# Substitutions in a minibinder against dTDP-4-dehydrorhamnose 3,5-epimerase

The target was a bacterial dTDP-4-dehydrorhamnose 3,5-epimerase: MAQICPSTVIEGVYIAELQSHGDERGRFTEVYRKEWFPQRGWDALQWSRSESQQGVLRGLHYHHRQVDYWHCGMGVLRVGLLDLRRSSPTRGQGQVIELDQEVLRGVFIPAGVAHGFYAVTDAMLFYLVDSYYDGTDEWGVAWDDPDAGLDWGIEGGPILSPRDRNNPRLRDIPEEELPN

The starting design was a 68-residue minibinder: MSPEELIEEAIAQQIEAVLADIDAIEAEYGDNPTPEAEEELAALRFRLQRLFADLFERKYQRQQQQQQ

Predicted starting complex, target first:
């Protein structure tokens, strides 16, 4: 049975410590049940996967309305989180969580918490969201924000898109544009 | 090219111009931007985010219109 543990750093972030059952042939693991996160109804559910080469960093991205649930299907990912919510007791706190294919976890990310990942190896991320992609509510904040204290544990520069290389720093986003 | 595609192309050209402006400031100041250069970079990055958001939404809406 999975244990749903609150983050000690960012309020409303949860880490699901997943339970595997198996033998010499392999293992079975429940990755998600909607009852694990009753704060959301999950009325619109979109399941997607991304594949990234080693050294790629995507993010940080944030949404005003959407929650995310992330699970690593293959390889090793470092998940970076930054709390942008104006009314949060953990506003401005950053956290890095490692997801990998051996010790299985999920991460629940509430709306207003910026999120991204660094692919330590070639990696596959599965993610569930509670709204269908419609090209809106897709915002960004600098992956290397100097005030966030995110320790990605990488040497040199990650491989970034032009967009993700140029996201604004948190202190430069107008207060009224931030999630609540 | 459709009118919608022409608008998207114009937005893409603006994105490239903003990226070039950012690159020029970074090339001039390196690790030591003045407060005025930092303010300009912040404004350019904010504008860039808005341009990407506009482009993503327009591409999605055009795709939906083609599907009726």
């Amino acid at each position: 049975m999975a244990q749903i543990c609150p983050s000690t750093v960012i309020e409303g972030v949860y880490i699901a410590e997943l339970q595997s059952h198996g033998d010499e042939r392999g293992r079975f693991t429940e990755v998600y049940r909607k009852e694990w996160f009753p704060q959301r109804g999950w009325d619109a559910l979109q399941w997607s996967r991304s594949e990234s080469q080693q050294g790629v960093l995507r993010g940080l991205h944030y949404h005003h309305r959407q929650v995310d649930y992330w699970h690593c299907g293959m390889g090793v990912l470092r998940v970076g989180l930054l709390d942008l919510r104006r009314s949060s007791p953990t506003r401005g706190q950053g956290q890095v969580i490692e997801l990998d294919q051996e010790v299985l976890r999920g991460v629940f990310i509430p709306a207003g918490v910026a999120h991204g990942f660094y692919a330590v190896t070639d990696a596959m991320l599965f993610y569930l969201v509670d709204s269908y992609y419609d090209g809106t509510d897709e915002w960004g904040v600098a992956w290397d924000d100097p005030d966030a204290g995110l320790d990605w544990g990488i040497e040199g520069g990650p491989i970034l898109s032009p967009r993700d290389r140029n996201n604004p720093r948190l202190r430069d986003i107008p207060e009224e544009e931030l999630p609540n | 090219m459709s009118p919608e595609e022409l608008i998207e192309e114009a937005i893409a050209q603006q994105i490239e111009a903003v990226l070039a402006d950012i690159d020029a400031i970074e090339a001039e100041y390196g690790d030591n931007p003045t407060p005025e250069a930092e303010e300009e970079l912040a404004a350019l990055r904010f504008r860039l985010q808005r341009l990407f958001a506009d482009l993503f939404e327009r591409k999605y809406q055009r795709q939906q219109q083609q599907q009726q």

Every complex described here was modelled, and every binding outcome was predicted from those models rather than measured.

## Helix 1 and the far end of helix 2

The I22->F variant was predicted to lose affinity relative to the starting design, which served as the reference, meaning the best design so far. Binder I22, in helix 1, had only grazed target N166, and with phenylalanine there the binder could not be placed with confidence. A rigid aromatic ring may have been too bulky for the site, although no specific clash could be identified. The isoleucine stayed.

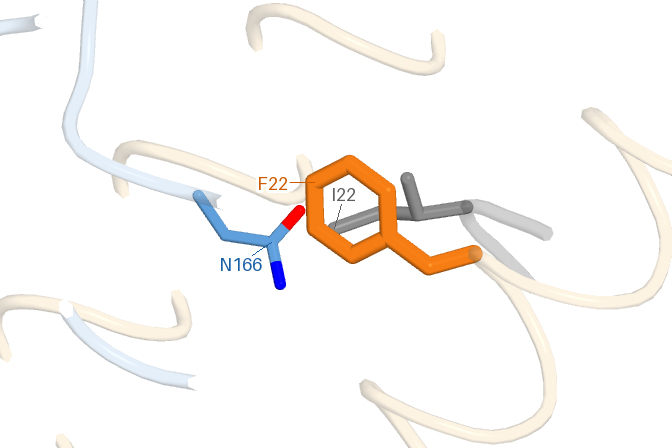
I22->F beside target N166, with the old side chain in gray, the new one in orange and target residues in blue. Here and below, any dashes link polar atoms that lie close in one sampled model; some don't hold up in repeat predictions, and the text doesn't count them.

Next came Y60->R, for which predicted affinity worsened. In the reference, this helix 2 tyrosine lay against the target loop formed by Y133, D134 and G135. An arginine might seem a natural partner for the acidic D134, but the design gave no reliable bound arrangement. The loop may have been better served by a flat ring than by a flexible, charged chain, and the tyrosine was kept.

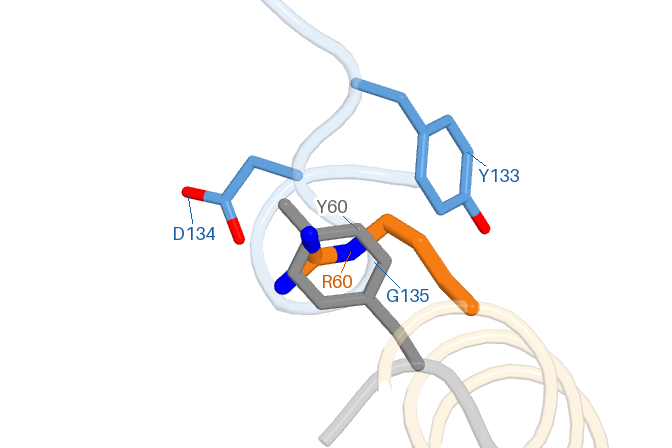
Y60->R with target Y133, D134 and G135.

## Helix 2 along target N166 to E177

In terms of predicted binding, A42->D/R45->T/Y60->F was a large step backward from the reference. All three positions lay in helix 2. Binder A42 had rested on target D172, binder R45 on target N166 and P168, and binder Y60 on the target's Y133 loop.

The design put an acid beside an acid, replaced a long side chain with a short, branched one less suited to a helix, and removed a hydroxyl. Any of these could have hurt, but they came together and left no trustworthy complex to inspect. None was carried forward.

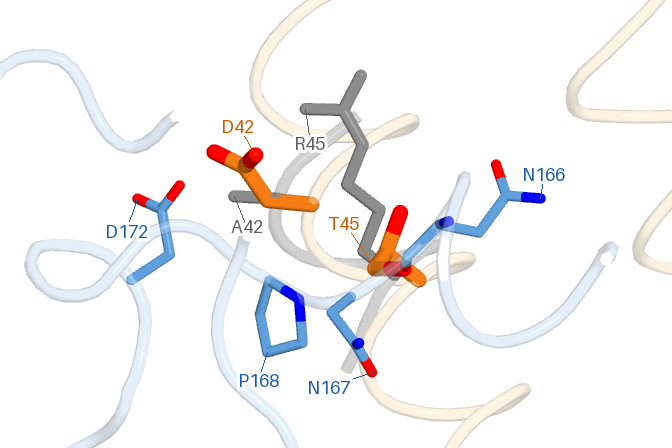
R45->T and A42->D with target N166, N167, P168 and D172.

With F46->R installed, the design was predicted to be a superior binder. The helix 2 phenylalanine had leaned on target P174 and E177, offering the glutamate no complementary charge. Arginine preserved the proline contact and formed a salt bridge with E177. Its hydrocarbon stem and charged tip plausibly suited a patch where a nonpolar ring sat beside an acid.

Salt bridges were lost elsewhere, from binder E38 to target R171 and from binder R50 to target E177, so E177 had in effect changed partners. This design became the reference.

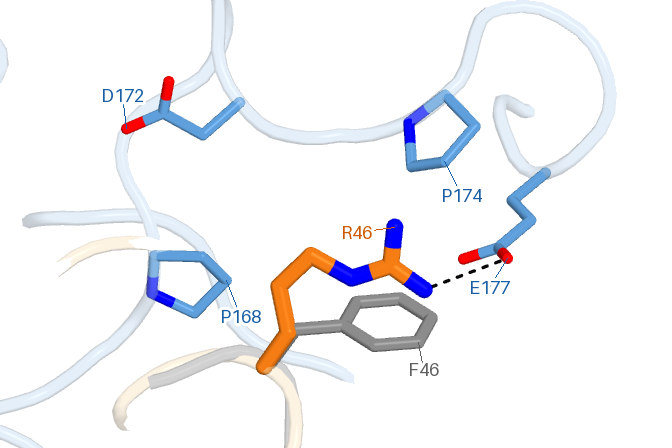
F46->R with target P168, D172, P174 and E177.

The A42->S variant bound the target worse in the predictions. Like the alanine, the serine sat against target D172, and it also formed a hydrogen bond to that residue, so the contacts alone did not explain the loss. A hydroxyl gives up bonds to water on entering an interface, and serine favors a helix less than alanine does. Those costs may have outweighed the new bond. Binder A42 was retained.

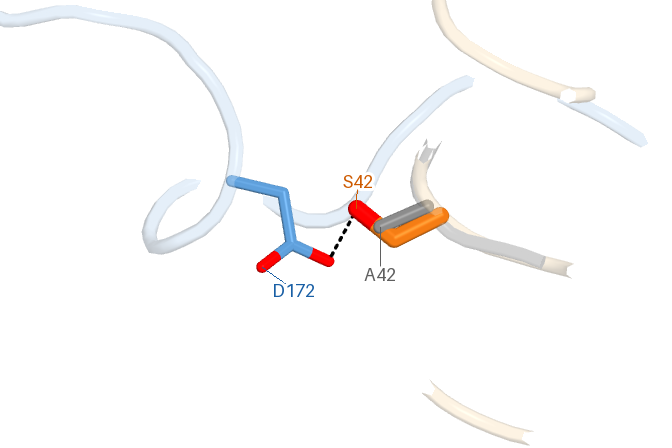
A42->S beside target D172.

The R45->H/R46->Y/E57->Q variant was expected to bind far less strongly. In the reference, binder R45 had covered target N166 and P168, binder R46 had paired with target E177, and binder E57, further along helix 2, had touched target T136. All three charged side chains became largely neutral, and no dependable binding mode emerged. Tyrosine could not have kept the salt bridge, but its share of the damage was unknown. The design was dropped.

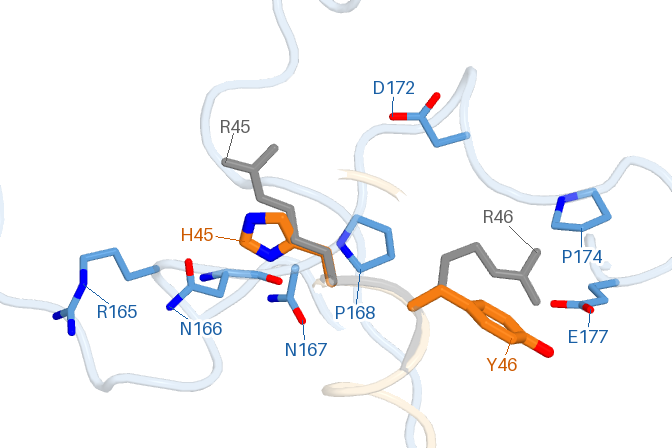
R46->Y and R45->H, laid onto the earlier design's pose, with target R165 to P168, D172, P174 and E177.

The R46->K variant was predicted to lose a great deal of affinity. Lysine kept the positive charge that had faced target E177, yet the binder no longer had a well-defined position on the target. Charge alone therefore seemed insufficient here. Arginine reaches further and ends in a flat guanidinium group that can donate hydrogen bonds to both oxygens of a carboxylate, which may have let it engage target P174 and E177 together. Binder R46 stayed.

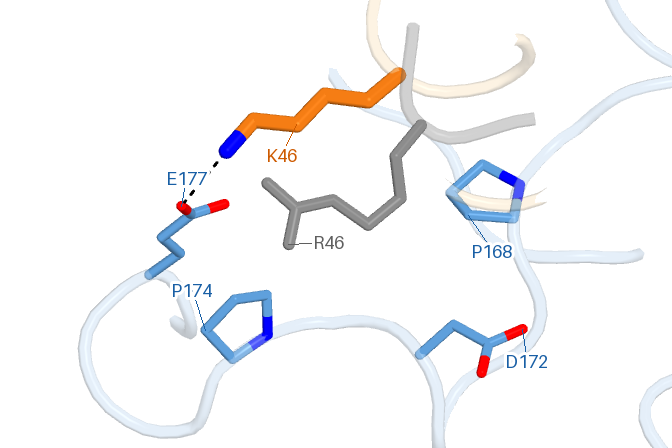
R46->K with target P168, D172, P174 and E177.

The same exchange one position earlier, R45->K, maintained predicted affinity. Lysine lay along target N166 and P168 as arginine had, and the close approach to the like charge of target R169 disappeared without any net benefit. Either long, basic side chain apparently served here, so a conservative substitution had to be judged separately at each site. The reference kept R45.

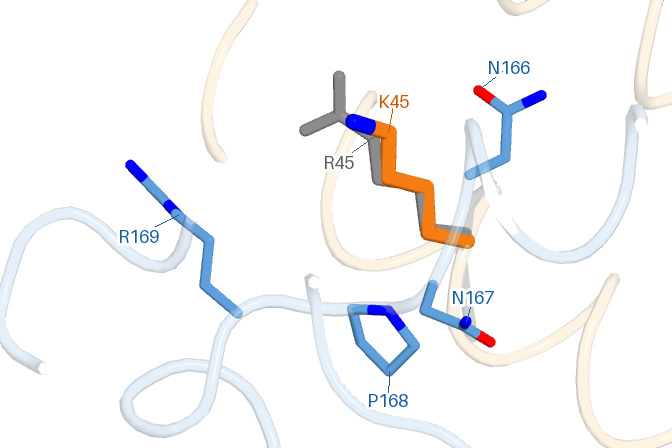
R45->K with target N166, N167, P168 and R169.

## Both helices around target R163 and N166

For modelled binding, E26->V/F52->L/F56->Y was a major setback. Binder E26, in helix 1, had made no lasting contact with the target. In helix 2, binder F52 and F56 had both pressed against target R163, with F56 also reaching target G135.

Aromatic rings offer broad faces to an arginine, so removing one ring and adding a hydroxyl to the other may have disturbed this patch. The variant's placement was uncertain, however, and no substitution could be singled out. All three were discarded.

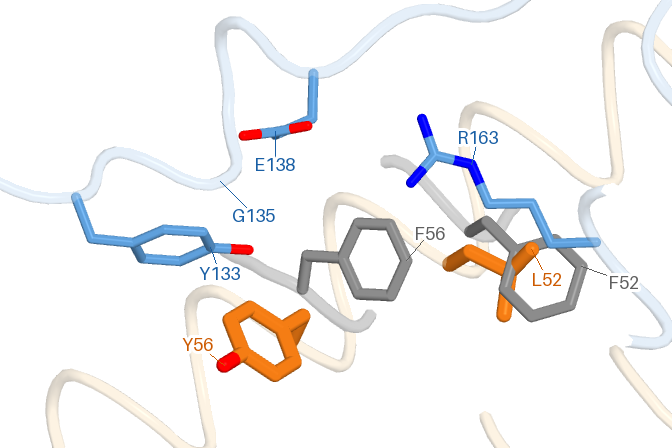
F56->Y and F52->L with target Y133, G135, E138 and R163.

With R45->L in place, the design was computed to be a far inferior binder. The arginine's contacts with target N166 and P168 gave way to a complex that could not be modelled convincingly. Leucine removed the possible repulsion from target R169, but so had lysine, without this penalty. The comparison suggested that the largely polar site needed reach or a charged tip that a branched hydrocarbon lacked. The reference was unchanged.

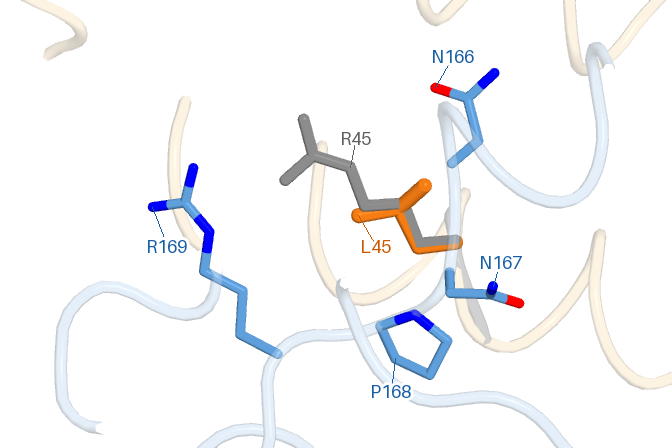
R45->L, laid onto the earlier design's pose, with target N166, N167, P168 and R169.

The I22->V/R46->N/F56->W variant bound the target about as well as the reference in the predictions. Binder V22 only brushed target N166, against which the isoleucine had settled in this reference. Binder N46 gave up the contacts with target P174 and E177 and instead hydrogen-bonded to the backbone of target D172. The larger ring of binder W56 kept target G135 and R163 and added E138.

Binder Q49 and Y60 also gained contacts with target G140 and G135, respectively. Gains may have offset losses, so the tie did not show that each substitution was harmless alone. None was adopted.

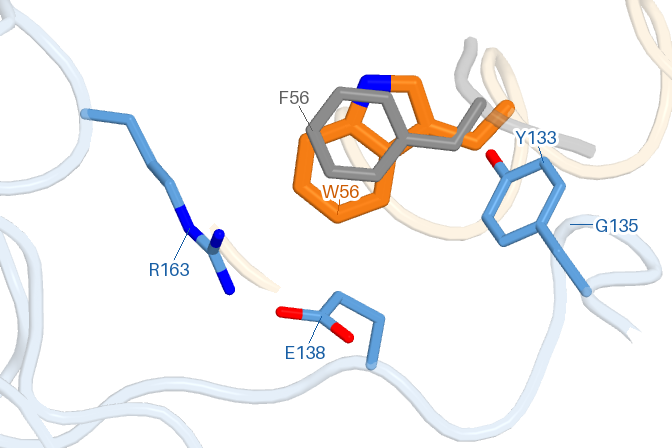
F56->W with target Y133, G135, E138 and R163.

The E26->R/R45->Q/R46->Y variant was expected to bind less strongly. Binder R26 gained a hydrogen bond to target N166 but brought its positive charge near target R165. Binder Q45 held target N166 and lost P168. Binder Y46 touched target P174 and E177, with a hydrogen bond to E177 in place of the salt bridge.

Added contacts from binder R50 to target W139 and from binder Y60 to target G135 did not rescue the design. Each substitution carried a plausible cost, and the reference stood.

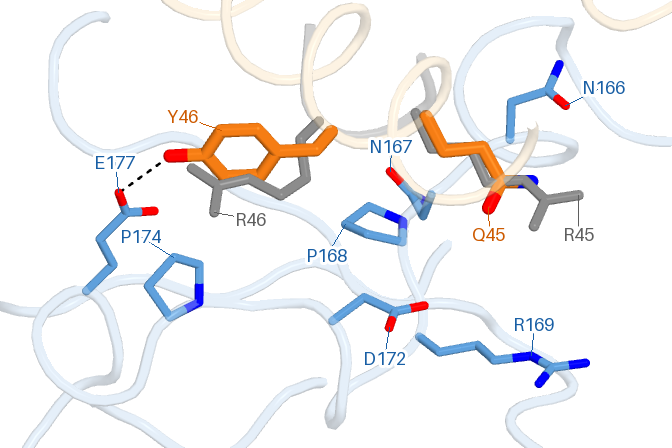
R46->Y and R45->Q with target N166 to R169, D172, P174 and E177.

The F52->Y variant was predicted to gain affinity. Tyrosine rested on target R163 as phenylalanine had, and elsewhere binder E38 formed a salt bridge with target R169. Keeping the ring while adding a hydroxyl plausibly suited these polar surroundings, although the unchanged local contact did not itself explain the gain. This design, carrying both R46 and Y52, became the reference.

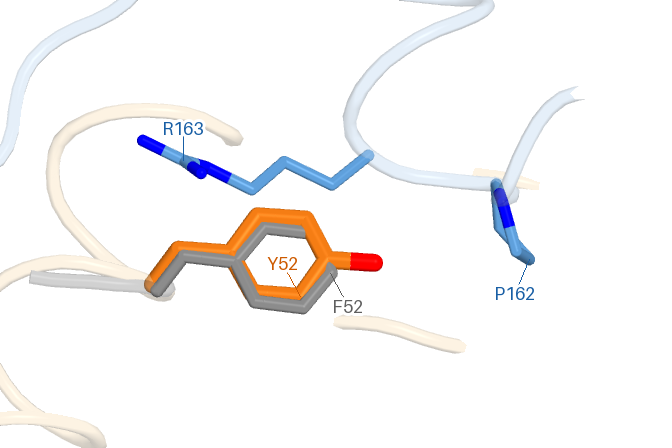
F52->Y beside target P162 and R163.

The next design was L19->I/D21->E/Q66->E, and its predicted affinity improved. In helix 1, binder L19 had sat against target P162, whereas isoleucine only skimmed target P162, R165 and N166. Binder positions 21, in helix 1, and 66, in helix 2, had no persistent target contact before or after. Binder R45, meanwhile, extended its contact to target N167.

A small change in how the binder was seated, or glutamate's greater preference for helices over aspartate, could have contributed, but neither was isolated. All three substitutions passed into the new reference.

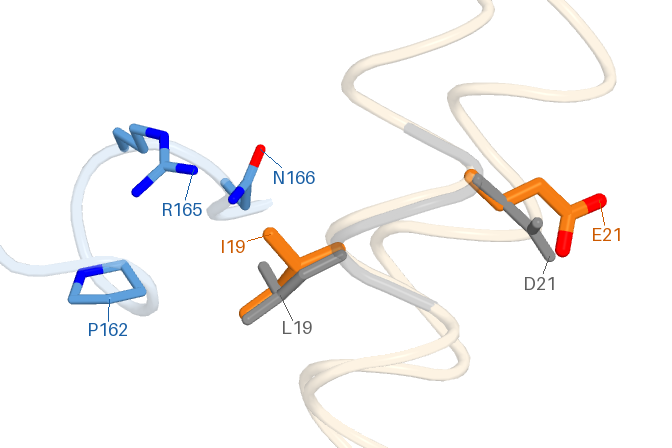
L19->I and D21->E with target P162, R165 and N166.

## Helix 2 against target P168, Y133 and R163

In terms of predicted binding, R45->Q was a long step backward. Arginine had spanned target N166, N167 and P168, while glutamine touched only P168. The shorter, neutral side chain avoided the like charge of target R169 but apparently covered too little of this stretch. Polarity alone thus seemed no substitute for a long, basic side chain, and R45 remained.

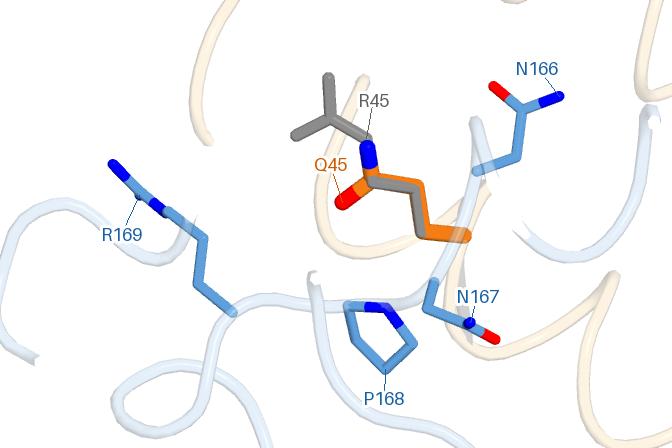
R45->Q with target N166, N167, P168 and R169.

With Y60->Q installed, the design was modelled as an inferior binder. Glutamine made a hydrogen bond to the backbone of target Y133 but surrendered the ring's packing against target Y133 and D134. A backbone-to-backbone hydrogen bond between binder E57 and target G135 also vanished. Together with the earlier arginine result, this suggested that a broad ring supported the loop better than a flexible polar chain. Binder Y60 was kept.

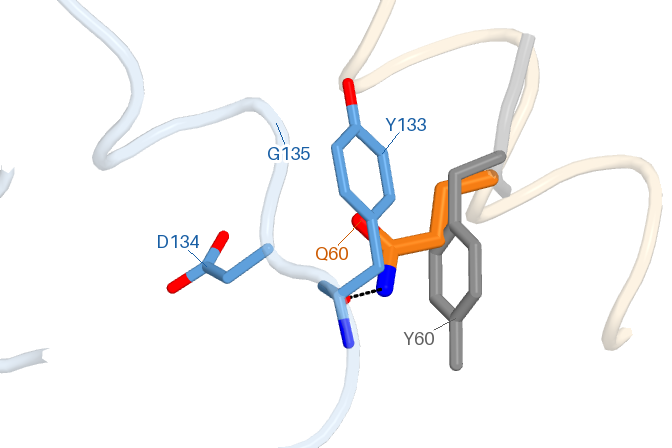
Y60->Q with target Y133, D134 and G135.

The Y52->W variant bound the target worse according to the prediction. In the current reference, binder Y52 both lay against target R163 and hydrogen-bonded to its backbone, whereas tryptophan kept only the packing. Binder D23 also lost its salt bridge with target R165, and binder F56 its contact with target E138. The larger ring may have shifted its neighbors while failing to replace the tyrosine hydroxyl. The substitution was set aside.

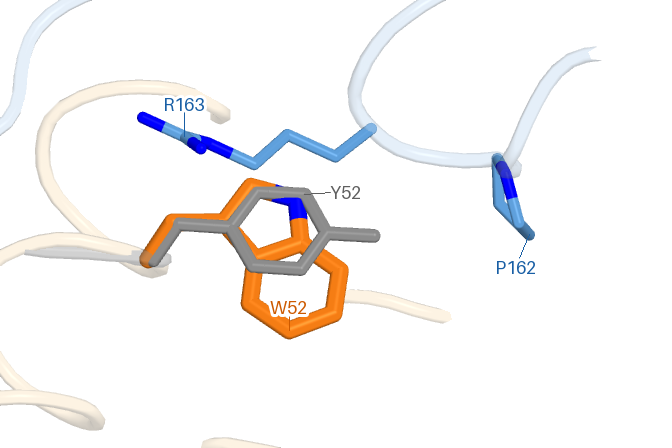
Y52->W beside target P162 and R163.

The R45->Y variant was expected to bind much less strongly. Where arginine had followed target N166, N167 and P168, tyrosine yielded no credible docked structure. As with leucine, hydrophobic bulk seemed unable to stand in for a flexible chain with a charged end. The reference kept its arginine.

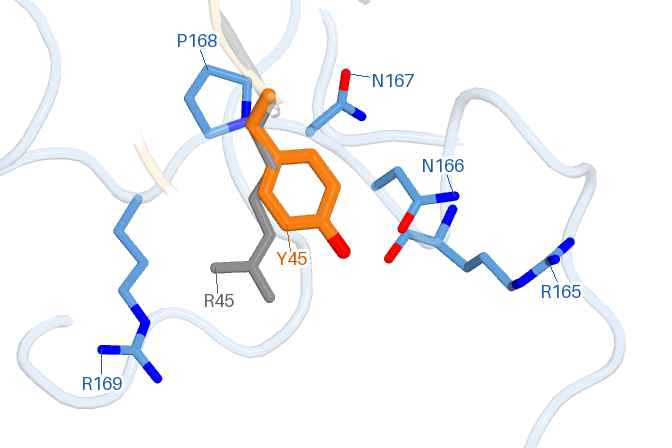
R45->Y, laid onto the earlier design's pose, with target R165 to R169.

## The interface as a whole

The best design overall carried L19->I/D21->E/F46->R/Y52 in place of F52/Q66->E and was predicted to bind far better than the start: MSPEELIEEAIAQQIEAVIAEIDAIEAEYGDNPTPEAEEELAALRRRLQRLYADLFERKYQRQQQEQQ

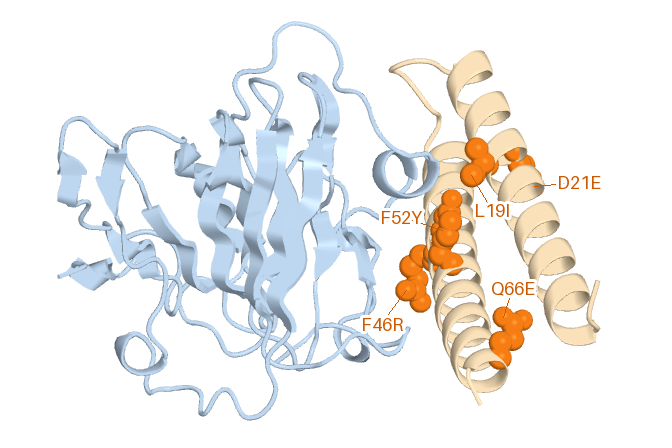
The whole final complex, with the target in pale blue, the binder in pale orange and the side chains that differ from the start as orange spheres.

The predictions favored an interface carried mainly by binder helix 2. Position 45 needed a long, basic side chain along target N166 to P168, despite the nearby target R169, and only lysine matched arginine. Position 46 did best with arginine against target P174 and E177. Lysine there fared far worse, and asparagine was tolerated in one design with other substitutions.

Further along the helix, the models favored aromatic rings: tyrosine at 52 against target R163, phenylalanine or possibly tryptophan at 56, and tyrosine at 60 against target Y133 and D134. Binder Q49 and A53 met target W139 but were never varied. From helix 1, binder I22 touched target N166 and binder D23 paired with target R165, while I19, E21 and E66 in the binder were supported only as a set.

The predictions argued against phenylalanine at binder position 22, a polar replacement for alanine at 42, neutral side chains at 45, tryptophan at 52 and flexible polar chains at 60. At positions 42 and 60, they preferred the existing packing residue even to one that added a hydrogen bond.